Mutating a minibinder against a Lysobacter CBS domain-containing protein

The target was a CBS domain-containing protein from Lysobacter: MSRSNTVRELIKRAPITTNPTDPLSEAYRLMREHDVSQLPVLDGGHIAGIVDESDILLHVYGDPKRFADPVSIAMVTRLELTPAGASLETLLPIFERGHVAMIAENGKLTGLITRVDLLDWLGSAVA

The starting binder was: MSREIREEYEREKRAIYRRILRLIRRLDREGPDNEEARRQLDEAQDEDERLYERYRERAREAAAQ

Co-folded model of the target and the binder:
């Protein structure tokens, strides 16, 4: 890799995740608490899917009691994973879609990166 | 959206997810170079996307009522 910093440099903490059996209300609570629009879904340590705030909304709009439904019903199993060694500009299209970047290394989820995380990192470099 | 349509979706979703999880575990055990398991996983994930997109369409239609 040339002089460009990599996505790995933005990873400061373990990713926030949810389970296929967690209620959608818990996934939503985590999204609010951590200011993310998406959460990776892990099952026994394996990446099972992704749950999205807009899909939760669509699921519960007609019946808020469905906040008790399991994440598995509203998750999608194909994820866009960004390698930890990828250049930082690979994150821009992800953020333009309003998504969070799901970072993987050796097939394991190692981080969640938001638009704010990248902005904070760039701002610290100027200082 | 009718209860019957939702229950059918849930049944199909569980079945596809169980298959996907078995394939993920197989790739973890046997290594990422298992072409057959990777192809089968890709196919199952495609089925999941199609199933979910149909469900999304029906949910949007129901919300518009």
């Amino acid at each position: 890799m040339s002089r460009s910093n990599t996505v790995r440099e933005l990873i400061k903490r373990a990713p926030i995740t949810t389970n296929p059996t967690d209620p959608l209300s818990e996934a939503y609570r985590l999204m609010r608490e951590h200011d993310v629009s998406q959460l990776p879904v892990l099952d026994g340590g394996h990446i099972a899917g992704i749950v999205d705030e807009s899909d939760i909304l669509l699921h519960v709009y007609g019946d808020p009691k469905r906040f008790a439904d399991p994440v598995s019903i509203a998750m999608v199993t194909r994820l866009e994973l960004t390698p930890a060694g990828a250049s930082l500009e690979t994150l821009l299209p992800i953020f333009e879609r309003g998504h969070v970047a799901m970072i993987a290394e050796n097939g394991k989820l190692t981080g969640l990166i938001t638009r704010v995380d990248l902005l904070d990192w760039l701002g610290s470099a100027v200082a | 959206m009718s209860r019957e349509i939702r229950e059918e979706y849930e049944r199909e979703k569980r079945a596809i997810y169980r298959r996907i999880l078995r394939l993920i575990r197989r790739l973890d055990r046997e290594g990422p170079d298992n072409e057959e398991a990777r192809r089968q996983l890709d196919e199952a994930q495609d089925e999941d996307e199609r199933l979910y997109e149909r469900y999304r369409e029906r949910a949007r239609e129901a919300a518009a009522q």

All structures and binding effects described here were computed, and none was measured.

The first variant, Q45L+D48N, was predicted to leave the starting design by far the better binder. On the binder's second helix, Q45 and D48 had both hydrogen-bonded to the backbone of target T77, and D48 also to its side chain. The variant could not be placed reliably on the target. Leucine cannot make such bonds and asparagine lacks the charge, so either mutation may have loosened the hold on this loop.

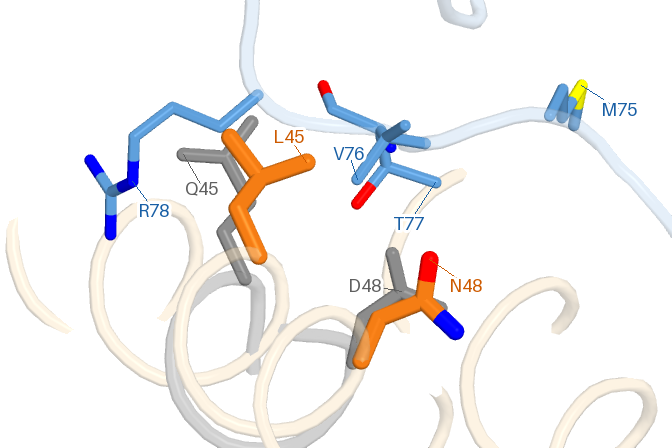
Q45L+D48N laid onto the earlier pose near target T77 and R78, with old side chains gray, new ones orange and target residues blue. Each close-up shows one of several predicted models, with close polar atoms joined by dashes; the description keeps to bonds found in a majority of the models.

The D28N+D48N variant was modelled to bind much worse, again without a dependable pose. D28, on the first helix, had rested against target H46. Both mutations removed a negative charge, and the recurrence of D48N cast suspicion on position 48 without isolating it.

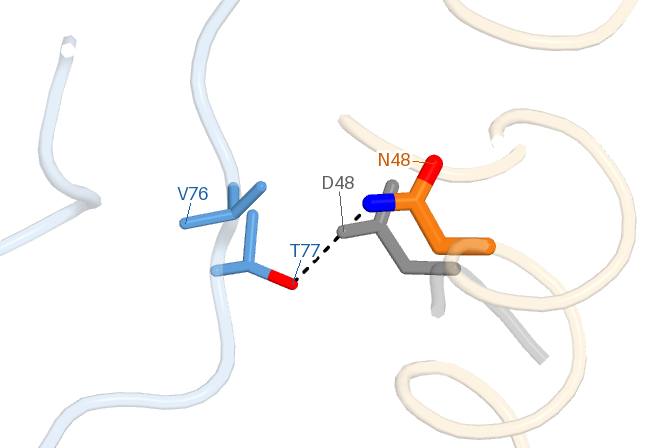
D48N beside target V76 and T77.

Q45E+E49I seemed to diminish predicted affinity sharply. Binder Q45 had lain against target R78 while bonding to T77, and E49 had only grazed R78. No trustworthy complex emerged, but glutamate cannot donate a hydrogen bond as glutamine does, and isoleucine offers an arginine no charge partner.

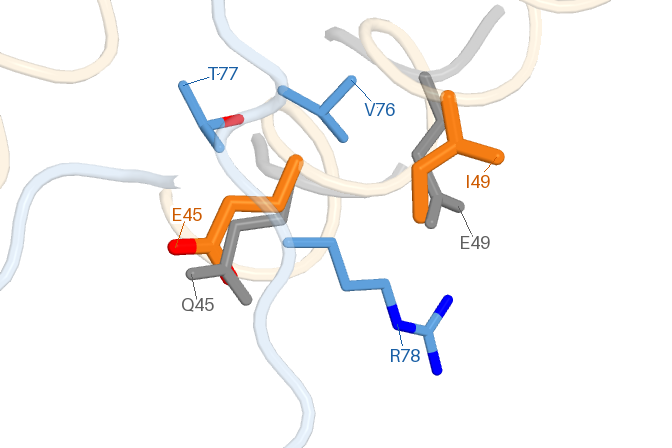
Q45E+E49I near target T77 and R78.

With D48F, the starting design again remained much the better predicted binder, and the variant's placement was uncertain. This mutation stood alone, so position 48 clearly mattered. A bulky ring cannot replace the carboxylate's hydrogen bonds to target T77, and the loss of that charged acceptor would also fit both D48N variants.

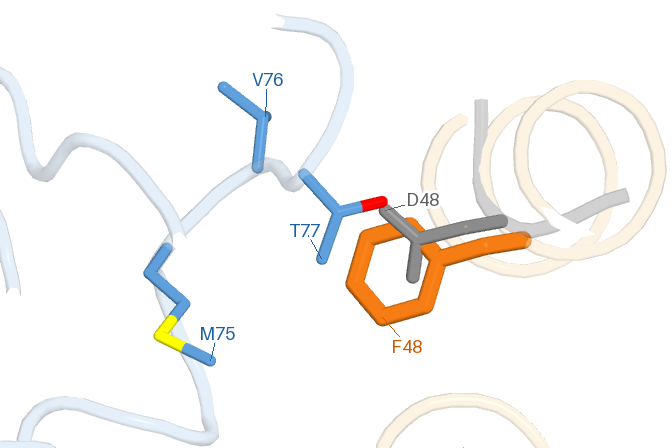
D48F near target M75, V76 and T77.

The L21A+R25H variant was predicted to bind worse. On the first helix, L21 had packed against target D43 and R25 had brushed target H46, whereas both replacements only skimmed D43. The salt bridge from binder R56 to target D55 also disappeared. Shorter side chains probably covered the target's strands less well, though the two effects could not be separated.

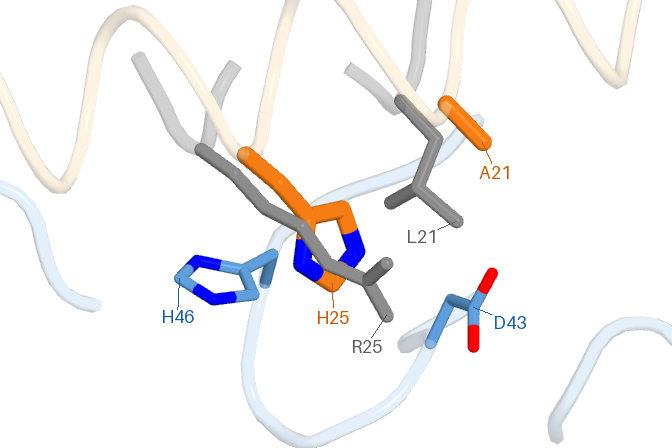
L21A+R25H beside target D43 and H46.

R6S appeared to lower computed affinity. Binder R6, early in the first helix, had leaned on target R66 despite their shared positive charge. Serine removed that repulsion but scarcely reached R66, suggesting that the long side chain's packing was worth more than its charge cost.

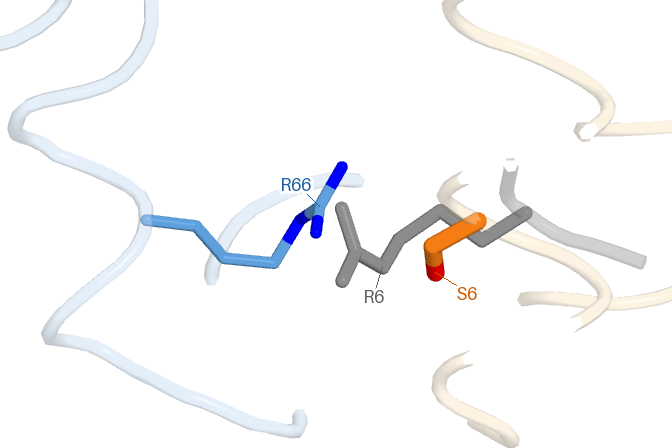
R6S beside target R66.

Against E10T+E49G, the starting design was still expected to be the better binder. Threonine kept binder E10's contact with target I73 and removed a negative charge near target D69, while glycine lost the faint touch on R78. Binder R6 gained contacts, but the Q45 bond to T77 and the R56 salt bridge were lost. Glycine may have destabilized the second helix, although it was not tested alone.

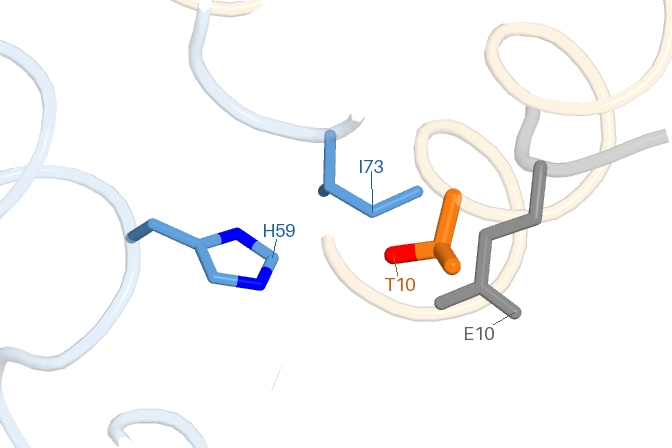
E10T near target H59 and I73.

The R6H+Y9N+A63E variant was predicted to bind far worse and had no credible pose. Binder Y9 had packed on target I73 and hydrogen-bonded to its backbone, while R6 had met target R66 and A63 target Y61. Shortening two side chains and charging a small nonpolar one offered several possible causes.

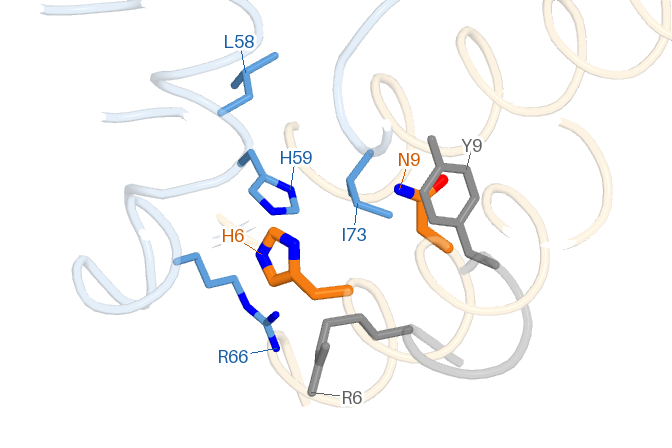
R6H+Y9N near target L58, H59, R66 and I73.

Y17W seemed to cut modelled affinity severely. Binder Y17, midway along the first helix, had packed against target P20, A48 and M75 and hydrogen-bonded to target D43. Tryptophan kept the packing and reached T77, but lost the hydrogen bond, and distant binder A63 left target Y61. The larger ring may have disturbed how the binder sat.

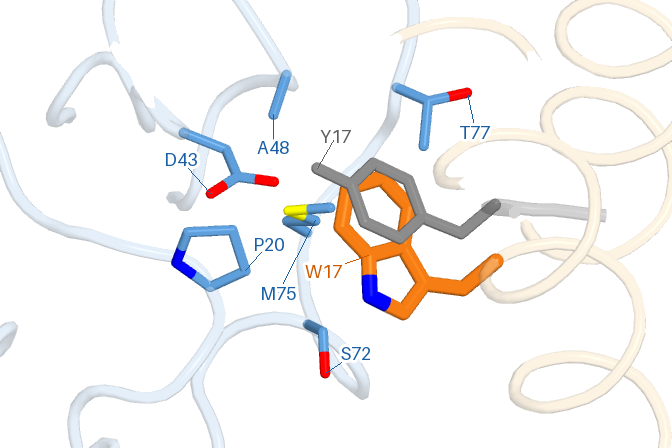
Y17W among target P20, D43, A48, M75 and T77.

With Y52M, the starting design was predicted to be outperformed. The tyrosine, on the second helix, had lain against target D55, whereas methionine packed on target V76. A flexible, nonpolar side chain apparently suited this hydrophobic stretch of loop better. Y52M was carried forward as the best design so far.

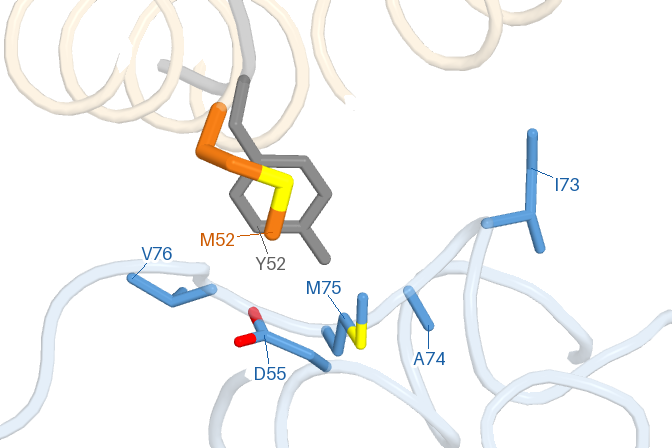
Y52M near target D55, M75 and V76.

The D28E variant was computed to bind worse than that design. Binder D28 had made only marginal contact with target H46 there, and the longer glutamate formed a hydrogen bond to it. The contacts did not explain the loss.

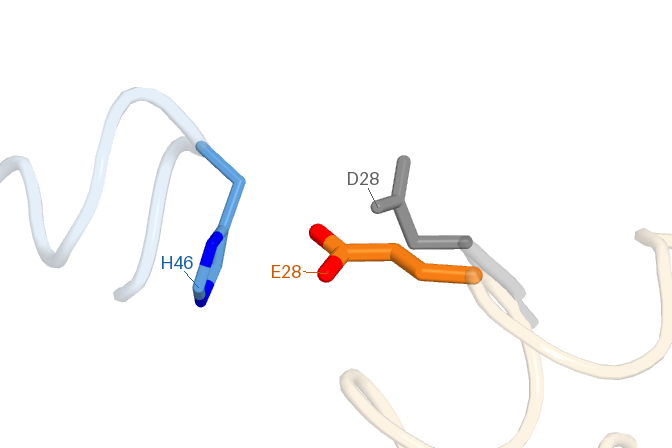
D28E beside target H46.

R6M+E10D+M52Y appeared to reduce predicted affinity. Binder M6 hardly met target R66, while D10 kept the salt bridge to R66 that E10 made in the best design so far. The restored tyrosine traded target V76 for a hydrogen bond to D55 and packing on L58, and binder R56 lost its salt bridge to D55. Undoing Y52M was a plausible cause, though not an isolated one.

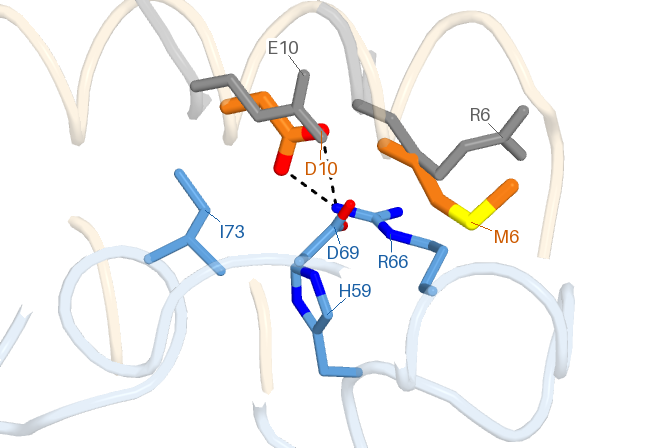
R6M+E10D near target H59, R66, D69 and I73.

With R6M+E10D+Y17N, the best design so far was predicted to be surpassed. Binder M6 now packed on target R66 without arginine's repulsion, and D10 kept its predecessor's contacts. N17 gave up tyrosine's packing and its bond to target D43 for a hydrogen bond to the backbone of target S72, and binder M52 gained contact with target M75. Since R6M+E10D had also appeared in the previous variant, the difference between the two lay at positions 17 and 52. All three mutations were kept.

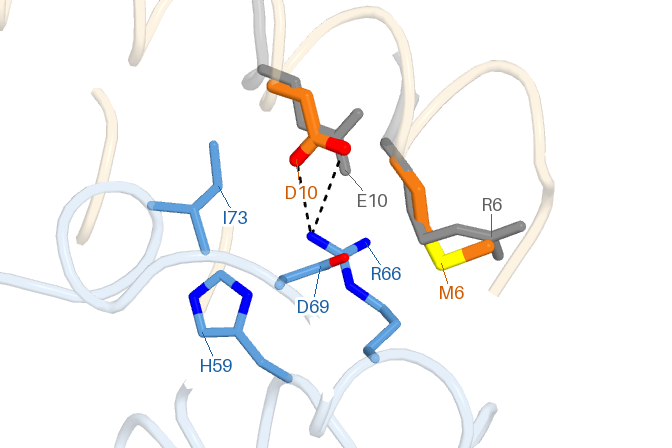
R6M+E10D near target H59, R66, D69 and I73.

The E12R+M52Y+A59L variant was modelled to bind far worse. Binder position 12 made no lasting contact either way, and position 59 stayed on target L58. Tyrosine abandoned methionine's packing on target A74, M75 and V76 to bond with D55, and once more the R56 salt bridge vanished. Tyrosine may have competed with R56 for D55, but the other mutations could have contributed.

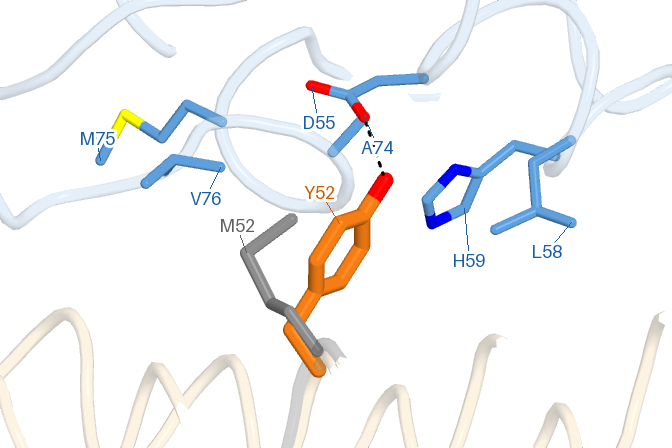
M52Y near target D55, L58, A74, M75 and V76.

D10A+Y55N seemed to enhance predicted affinity. Alanine gave up the salt bridge to target R66 and most contact with I73, but removed the negative charge near target D69. Binder Y55 had only brushed target H59 and R66, and asparagine made no consistent contact, while binder M6 now packed on H59. Relief of repulsion or crowding may have helped. Neither mutation could be credited alone, and both were carried forward.

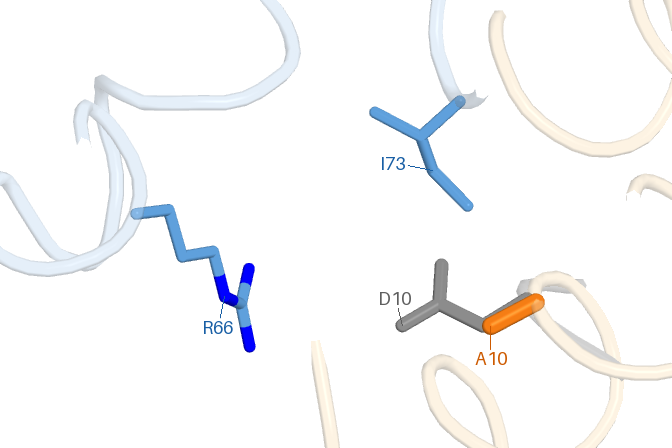
D10A near target R66 and I73.

With N17L, the best design so far was predicted to be roughly matched. Leucine replaced the hydrogen bond to target S72 with packing and stayed against M75. A medium-sized side chain apparently fitted with or without a hydrogen bond, which made bulk the likelier problem with tryptophan. Asparagine was retained.

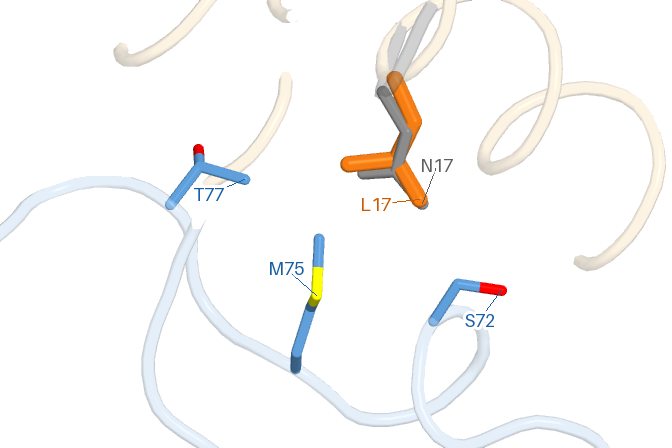
N17L near target S72, M75 and T77.

The overall best design carried R6M+E10A+Y17N+Y52M+Y55N. It had a confidently modelled interface and was predicted to bind far better than the starting design.

Its sequence was: MSREIMEEYAREKRAINRRILRLIRRLDREGPDNEEARRQLDEAQDEDERLMERNRERAREAAAQ

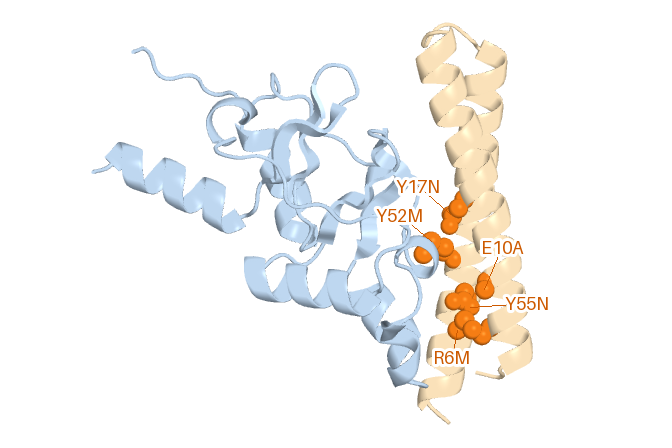
The final complex, with the target pale blue, the binder pale orange and side chains that differ from the start as orange spheres.

The predictions favored a binder that gripped the target from S72 to R78. Its polar core was D48, bonded to target T77, and Q45, bonded to T77 and R78, with binder D42, D46 and E49 forming salt bridges to R78. Position 52 did best with methionine against target A74, M75 and V76, next to the salt bridge from binder R56 to target D55. On the first helix, Y9 and K13 bonded to the target backbone, position 17 accepted asparagine or leucine, and position 6 seemed to need a long side chain. Positions 10 and 55 could be small and uncharged, at least together. The predictions argued against replacing D48, against tryptophan at 17, tyrosine at 52, serine at 6 and glutamate at 28, and less directly against altering Q45 or shortening Y9, L21 and R25.